Designing a nanobody against phosphopantothenoylcysteine decarboxylase

The target is phosphopantothenoylcysteine decarboxylase from Streptophytina, or possibly one domain of it: MQTKQVNVSPRKPHILLAASGSVAAIKFSNICRCFCEWAEINEVATKASLHFIDRASLPKDVTLCTDEDEWSSWKKIGDSVLHIELRRWADIMIIAPLSANTLAKIACGLGDNLLTCIVRAWDYNKPLFVAPAMNTFMWNNPFSERHLMSIDELGISIIPPISKSLACGDYGNGAMAEPSQIYSTVRLF

The starting binder is a nanobody (VHH): QVQLQESGGGLVQPGGSLRLSCAASGFDFSLYWMNWVRQAPEKGLEWVSAISQYGGRKYYKDSVKGRFTVSRDNAKNTLYLQMNSLKPEDAAQYYCAKSDLGGGFGIDYRGQGTQVTVSS

Structure prediction before any mutation:
């Protein structure tokens, strides 16, 4: 099977860029910047990821949606549902970082926050990429393999994590792929 | 550093079977899609099959569907191709190949290959 096709589009691709709770979310703004010239971006962040995202460094013209935004955007019958609107809008979804906790939720079909509700309603004819990010002990845990197998079967594309020196002086696999690697992987798809 | 070692090729009669293996080292095998590609004399490289990181998705060239089965054992860092009902047009040098994403797409590295010959 070949997935490489270059089509001329009359509009920029719509990318839904999401972060879950990992220290790798400090790189979230860099990922966003990689895609800004090529694509229109909306951003989604879990509550946990907001501790790590430098909101001041995000591009000013890109909307960041949170769980509170979904709650506040629906006030009466007939109002749009934010996770459905974002799912409809997106051509591509990218979850970077994908934390171990969010991986488990997605693998089990949980829809308990904005990010997981979008995935729970996702149209799998559209690409969904994840860039896992977790400490090496979590990465090596048997649940990680089990959950990665599950999302692989759903058709979710897994961008391989990398090895990095840890603060304790050890080497370990599980660090998020670099923003440029995430960008190039998505562009070549 | 990346090493891919193919084995299991040989001479078979039409309708016969072979099982190819590919031992991988020098990288974390479970992180990558793996592919089988082949090259017959005076022909270009032809994609045969792909398998996702955990075997959730398997793809085949139309001409081998139903006859070939790709599989992997991540605990043994080994890729397999079971080839049944072999035809003369399947004769080729077979290579396993590592790619970051998607079958046939962005192939980064391949092994030295193993020869499959089909003759009566």
């Amino acid at each position: 099977m070949q997935t490489k096709q270059v089509n001329v589009s009359p509009r920029k691709p719509h990318i839904l860029l999401a972060a879950s709770g990992s220290v790798a979310a400090i790189k979230f703004s860099n990922i966003c910047r990689c895609f800004c010239e090529w694509a229109e971006i909306n951003e989604v962040a879990t509550k946990a990821s907001l501790h790590f995202i430098d909101r001041a460094s995000l591009p000013k013209d890109v909307t960041l949606c949170t769980d509170e935004d979904e709650w506040s955007s629906w006030k009466k019958i007939g109002d749009s549902v934010l996770h459905i609107e974002l799912r409809r809008w997106a051509d591509i979804m990218i979850i970077a970082p994908l934390s171990a906790n969010t991986l488990a939720k997605i693998a089990c079909g949980l829809g308990d926050n904005l990010l997981t509700c979008i995935v729970r309603a996702w149209d799998y004819n559209k690409p969904l990429f994840v860039a896992p990010a977790m400490n090496t002990f979590m990465w090596n845990n048997p649940f990680s393999e089990r959950h990665l197998m599950s999302i692989d079967e759903l058709g979710i594309s897994i961008i391989p994590p990398i090895s990095k020196s840890l603060a304790c002086g050890d080497y370990g696999n599980g660090a998020m792929a670099e923003p440029s690697q995430i960008y190039s992987t998505v562009r070549l798809f | 550093q990346v090493q891919l070692q193919e084995s299991g090729g040989g001479l078979v009669q039409p309708g016969g079977s072979l099982r190819l293996s590919c031992a991988a080292s020098g990288f974390d095998f479970s992180l990558y899609w793996m592919n089988w590609v082949r090259q017959a004399p005076e022909k270009g490289l032809e994609w045969v099959s792909a398998i996702s990181q955990y075997g959730g998705r398997k793809y085949y060239k139309d001409s081998v569907k139903g006859r070939f089965t790709v599989s992997r054992d991540n605990a043994k860092n080994t890729l397999y191709l079971q080839m049944n009902s072999l035809k003369p047009e399947d004769a080729a040098q077979y290579y396993c190949a590592k790619s970051d994403l998607g079958g046939g797409f962005g192939i980064d590295y391949r092994g030295q290959g193993t020869q499959v010959t089909v003759s009566s």

Residues are numbered sequentially along each chain, not by an antibody scheme. All structures and binding outcomes here are computed predictions, and none is measured.

The site combines helical and strand surfaces of the target with adjoining loops. In the binder's CDR1, Leu31 rests against target Trp139, Pro160 and Pro161, and Tyr32 against Pro160. In CDR2, Ser52, Tyr54, Gly56 and Arg57 gather around target Asp152, while Gln53 hydrogen-bonds to the backbone of target Ile158. In CDR3, Leu101 meets target Phe129, Thr185 and Phe189. Each candidate carries edits to the binder and is compared with the baseline, the best design so far.

In this model, candidate 1, p.Tyr54Asn/p.Leu101Asp, appears to leave the binder worse at binding the target. In the baseline, Tyr54 lies across target Glu145, Leu148, Met149 and Asp152, and Leu101 covers a largely hydrophobic patch. The variant cannot be placed reliably, so its contacts are unknown. Short polar side chains probably suit these surfaces poorly, but the edits cannot be judged separately.

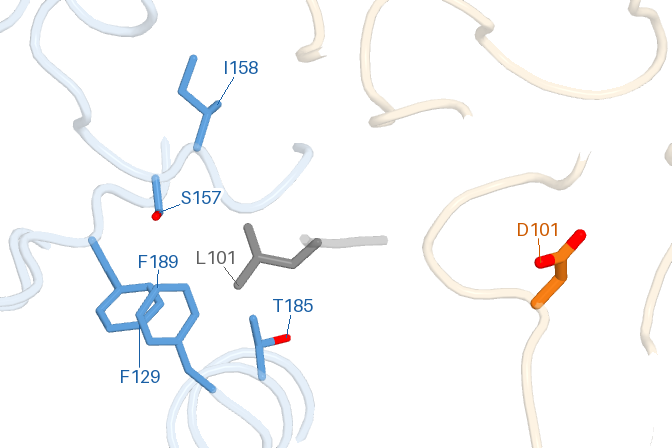
Binder p.Leu101Asp overlaid on the baseline pose near target Phe129, Thr185 and Phe189, with the old side chain gray, the new one orange and target residues blue. Dashes in these pictures mark polar contacts in a single prediction; only those that persist from model to model count as bonds in the text.

The predicted outcome of candidate 2, p.Asp28Lys/p.Tyr32Gly, is a loss of binding. Binder Asp28 only grazes target Asn173, whereas Tyr32 leans on target Pro160. No trustworthy complex emerges for the variant. Glycine removes a ring that suits proline and may loosen CDR1, though the charge reversal could also contribute.

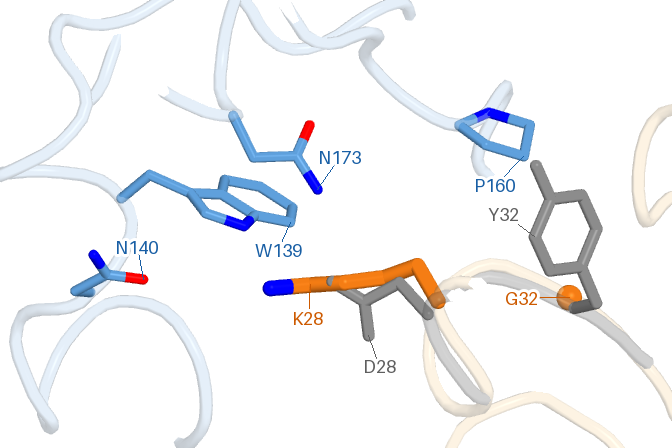
Binder p.Asp28Lys/p.Tyr32Gly overlaid on the baseline pose near target Trp139, Pro160 and Asn173.

Candidate 3, the p.Leu31Trp/p.Gly103Ile variant, is predicted to bind the target worse. Leu31 fits against target Trp139 and the prolines, while binder Gly103 has no lasting contact. Both edits add bulk, so crowding is plausible, but the variant's position is too uncertain to show it.

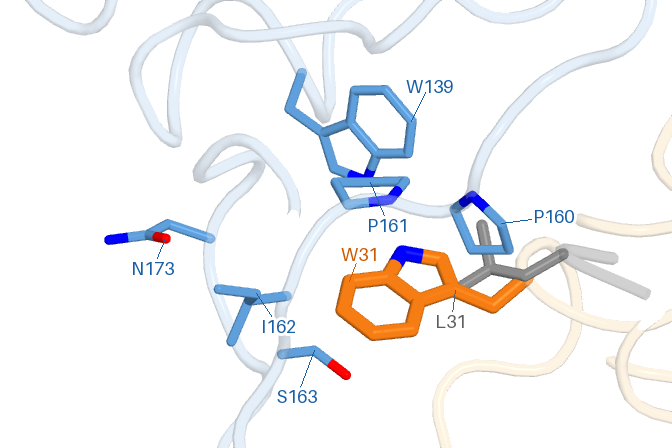
Binder p.Leu31Trp near target Trp139, Pro160 and Pro161.

I'd call candidate 4, p.Tyr54Phe/p.Phe105Pro, a loser for predicted binding. Phenylalanine keeps the ring that Tyr54 lays on the target helix, losing only the hydroxyl. Binder Phe105 merely brushes target Leu188, but proline restricts the backbone and might reshape CDR3. With no dependable model of the new interface, either edit could be responsible.

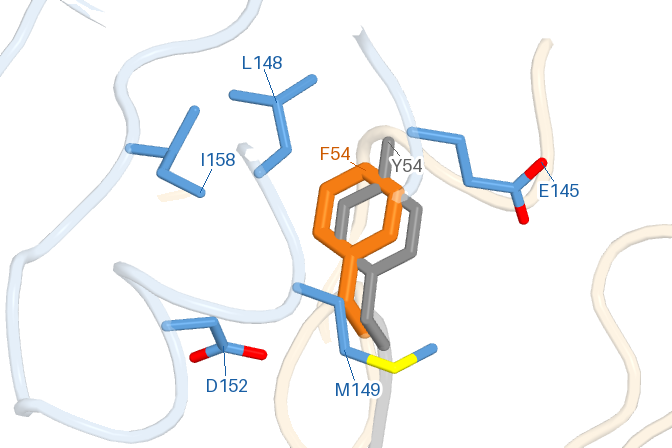
Binder p.Tyr54Phe near target Glu145, Leu148, Met149 and Asp152.

Under candidate 5's p.Arg57Asn/p.Phe105Leu, predicted affinity holds about steady. Arg57 forms a salt bridge with target Asp152 and hydrogen-bonds to the backbone of Asp152, Gly155 and Ile156. The shorter Asn57 keeps only the bond to the Asp152 backbone and the packing against Gly155. Leu105 settles against target Leu188 and Phe189, improving on phenylalanine's light touch, while binder Leu31 loses target Pro160. Gains and losses may cancel, and the starting design remains the baseline.

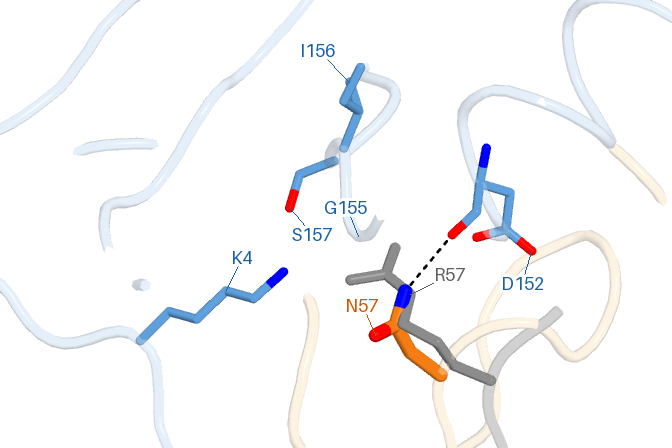
Binder p.Arg57Asn near target Asp152, Gly155 and Ile156.

In this model, candidate 6, p.Leu31Met/p.Gln53His/p.Gly56Lys, appears to weaken binding. The edits affect Leu31's packing, Gln53's bond to target Ile158 and Gly56's backbone bond to target Asp152, and what replaces these is unresolved. Glycine may permit a CDR2 turn that lysine strains, but no edit is isolated here.

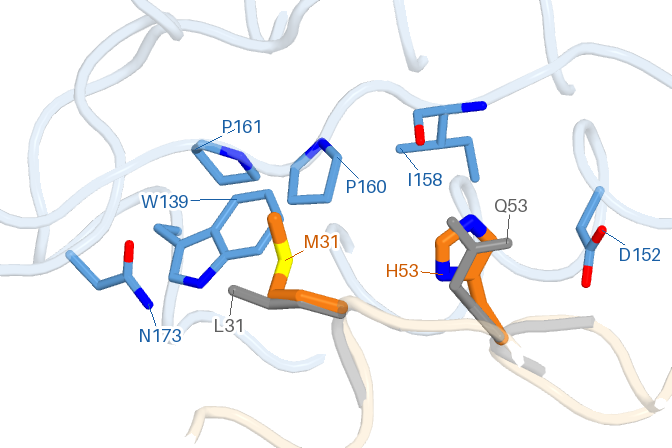
Binder p.Leu31Met/p.Gln53His overlaid on the baseline pose near target Trp139, Asp152, Ile158 and Pro160.

The predicted outcome of candidate 7, p.Leu31Tyr/p.Arg57Gln/p.Gly103Ser, is a gain in binding. Tyr31 keeps leucine's packing partners and adds a hydrogen bond to target Trp139. Gln57 gives up the salt bridge but hydrogen-bonds to target Asp152 and the Ile156 backbone, still lying against Gly155. Ser103 comes lightly against target Thr185 and Phe189, where glycine had no stable contact. A positive charge at binder position 57 thus seems dispensable. All three edits enter the baseline.

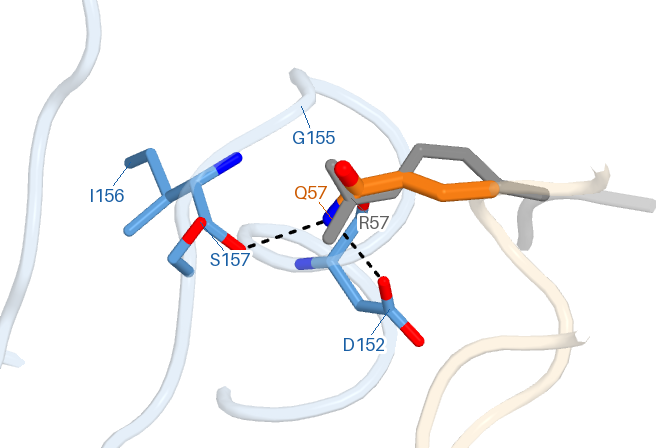
Binder p.Arg57Gln near target Asp152, Gly155 and Ile156.

Candidate 8, the p.Gln57Asp/p.Ser103Arg variant, is predicted to bind far worse. Gln57's hydrogen bonds and Ser103's light contacts give way to an interface the model cannot settle. Aspartate would bring negative charge toward target Asp152 and nearby backbone carbonyls, with no side-chain donor to offer them. That is a likely cost, although the bulky Arg103 may matter too.

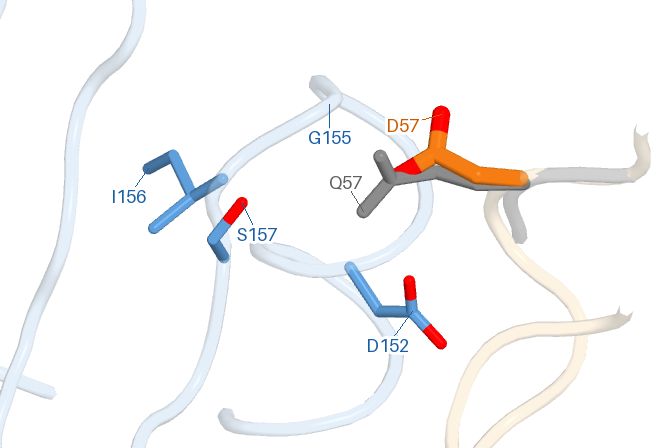
Binder p.Gln57Asp overlaid on the baseline pose near target Asp152, Gly155 and Ile156.

I'd call candidate 9, p.Tyr31Thr/p.Tyr54Leu, a heavy loser for predicted binding. Tyr31 covers target Trp139 and the prolines, and Tyr54 now reaches target Ile158 as well as the helix. The variant has no reliable placement. Smaller side chains may cover too little surface, and leucine may be a poor substitute for Tyr54's flat ring.

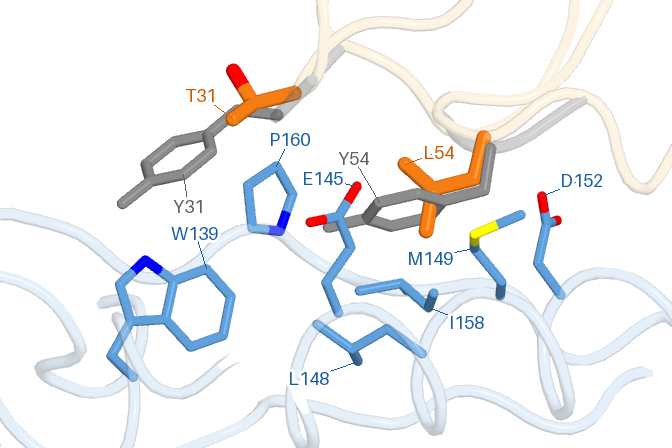
Binder p.Tyr31Thr/p.Tyr54Leu near target Trp139, Leu148, Met149, Asp152 and Pro160.

Under candidate 10's p.Tyr31Leu, predicted affinity goes up. The restored leucine sits against target Trp139 and Pro161, without tyrosine's hydrogen bond or its Pro160 contact, so the contacts do not explain the gain. An extra hydrogen bond is no guarantee of improvement. This new baseline differs from the start only by Gln57 and Ser103, so that pair helps without Tyr31.

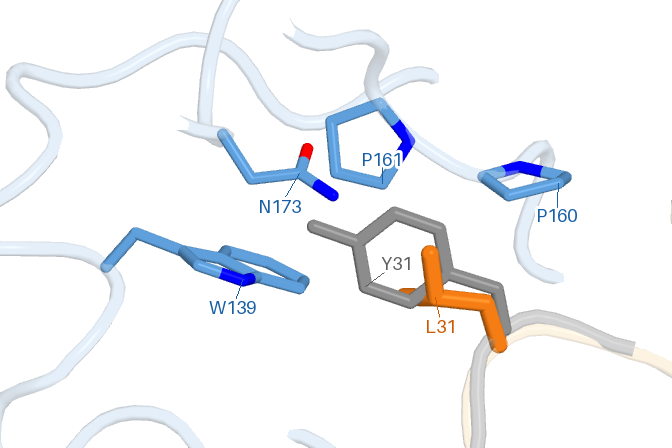
Binder p.Tyr31Leu near target Trp139, Pro160 and Pro161.

In this model, candidate 11, p.Asp100Leu, appears to leave the binder better at binding. Asp100 in CDR3 has no persistent target contact, and Leu100 just reaches target Leu188. Elsewhere, binder Trp33 gains packing against target Phe189. Replacing a charge with a nonpolar side chain may let the loops settle better on this hydrophobic patch. Leu100 joins the baseline.

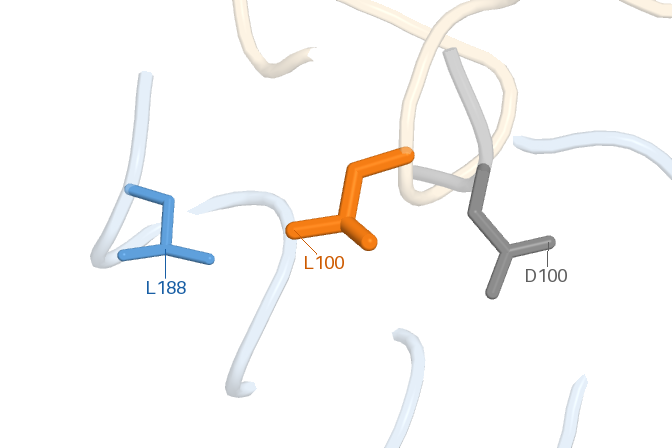
Binder p.Asp100Leu near target Leu188.

The predicted outcome of candidate 12, p.Leu31Asp/p.Gly106Lys, is a gain in binding. Leu31 touches target Trp139 and Pro160 in the baseline, and Asp31 retains only Pro160. Lys106 skims target Leu188, where glycine made no regular contact. These contacts offer no clear reason for the gain, and neither edit can take the credit alone. Both are carried forward.

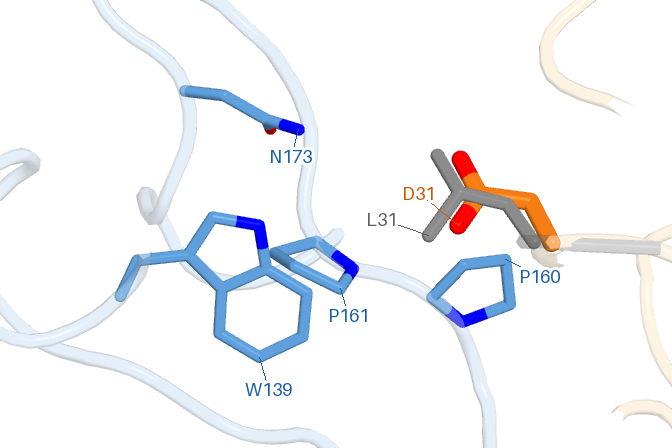
Binder p.Leu31Asp near target Trp139, Pro160 and Pro161.

Candidate 13, the p.Lys106Glu variant, is predicted to bind about as well as the baseline. Glutamate lies more fully against target Leu188 than lysine does. The sign of the charge seems to matter little, which is reasonable beside an uncharged partner. The baseline keeps Lys106.

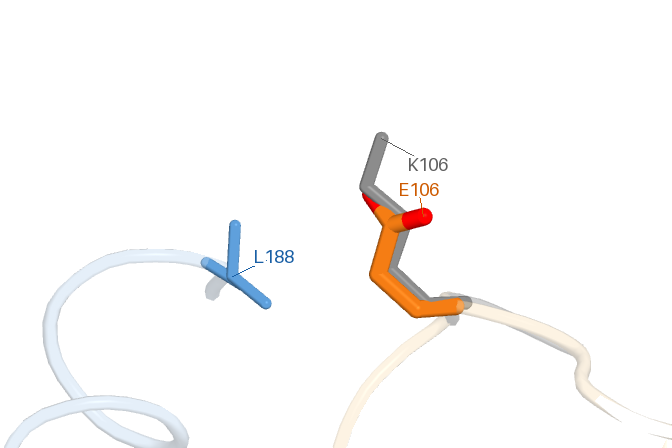
Binder p.Lys106Glu near target Leu188.

I'd call candidate 14, p.Ser103Gly, a loser for predicted binding. In the current baseline, Ser103 hydrogen-bonds to the backbone of target Ile158, whereas glycine holds no consistent contact. This single edit isolates serine's contribution, which probably comes from that bond and perhaps from a less flexible loop. Ser103 stays.

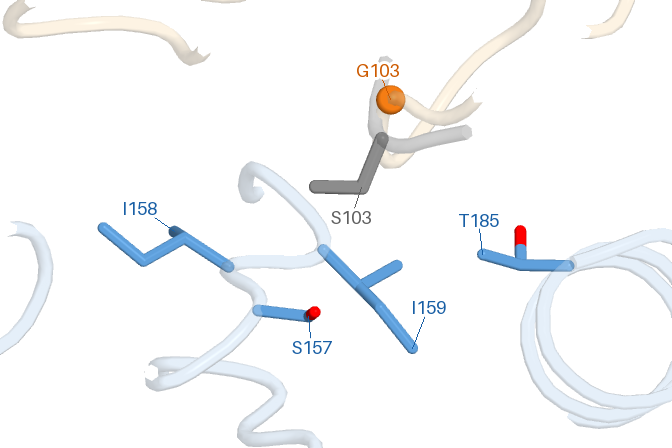
Binder p.Ser103Gly near target Ser157, Ile158, Ile159 and Thr185.

Under candidate 15's p.Ser52Tyr, predicted affinity goes down sharply. The small Ser52 hydrogen-bonds to target Asp152, and the tyrosine variant finds no convincing bound arrangement. Tyrosine also has a hydroxyl, but carries it much farther out, on a ring that probably cannot fit where CDR2 closes around the aspartate.

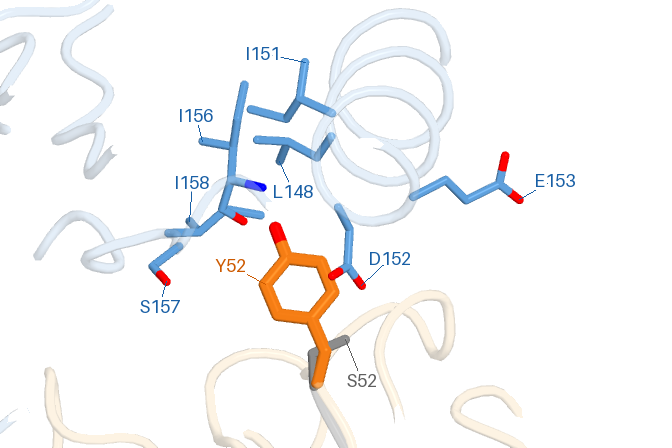
Binder p.Ser52Tyr overlaid on the baseline pose near target Leu148, Asp152 and Ile158.

In this model, candidate 16, p.Asp31Trp/p.Gln57Asn/p.Gly102Pro, appears to leave the binder far worse at binding. In the baseline, Asp31 rests on target Pro160, Gly102 grazes the same residue, and Gln57 bonds to target Asp152 and Ile156. The new contacts cannot be established. Tryptophan may crowd the site, asparagine has less reach, and proline may distort CDR3. Asn57 also appears in the neutral candidate 5, which cautions against blaming it alone.

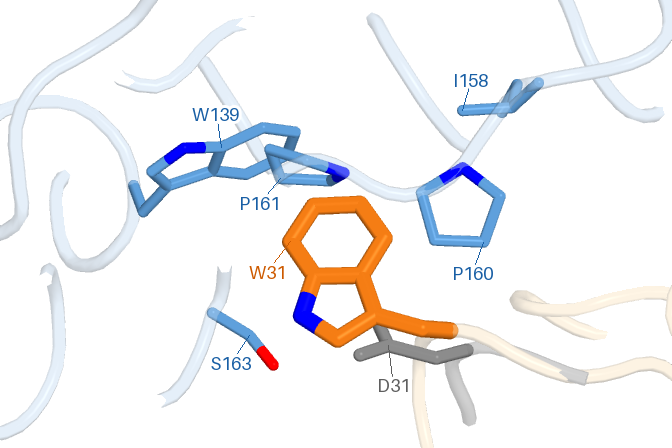
Binder p.Asp31Trp near target Trp139, Pro160 and Pro161.

The best design overall is candidate 12, which carries p.Leu31Asp/p.Arg57Gln/p.Asp100Leu/p.Gly103Ser/p.Gly106Lys relative to the start. It is predicted to bind far better than the starting nanobody, and its interface is modelled with confidence.

Its sequence is: QVQLQESGGGLVQPGGSLRLSCAASGFDFSDYWMNWVRQAPEKGLEWVSAISQYGGQKYYKDSVKGRFTVSRDNAKNTLYLQMNSLKPEDAAQYYCAKSLLGSGFKIDYRGQGTQVTVSS

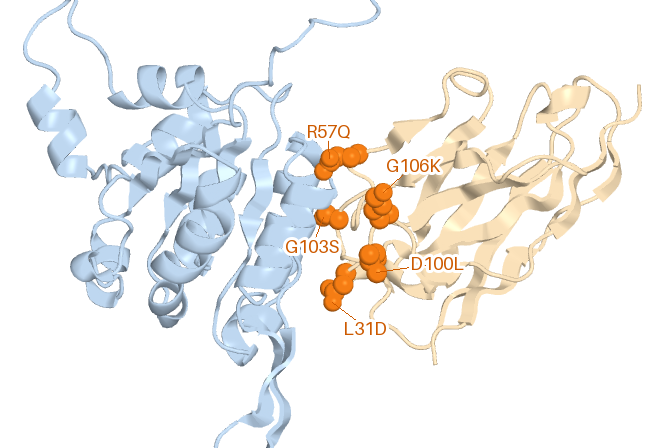
The whole final complex, with the target pale blue, the binder pale orange and side chains that differ from the start as orange spheres.

The predictions favor a binder whose CDR2 surrounds target Asp152 with hydrogen bonds, from a small Ser52, the backbone of Tyr54, Gly55 and Gly56, and a donor such as Gln57, which need not be charged. They favor keeping Tyr54 over target Leu148, Met149 and Ile158, although its replacements are tested only alongside other edits. The backbone of target Ile158 takes polar partners, binder Gln53 and Ser103. Near target Ser184, Leu188 and Phe189, the favored side chains are nonpolar: binder Leu101, Leu100 and Trp33. Binder position 106 accepts either charge, and position 31 does better with leucine than tyrosine and accommodates aspartate in the best design.

The clearest things to avoid, by these predictions, are bulk at binder position 52, loss of Ser103 and a return to aspartate at 100. On the weaker evidence of combined edits, they also discourage aspartate at 57 or 101, tryptophan at 31, large side chains at 103 and proline at 102 or 105.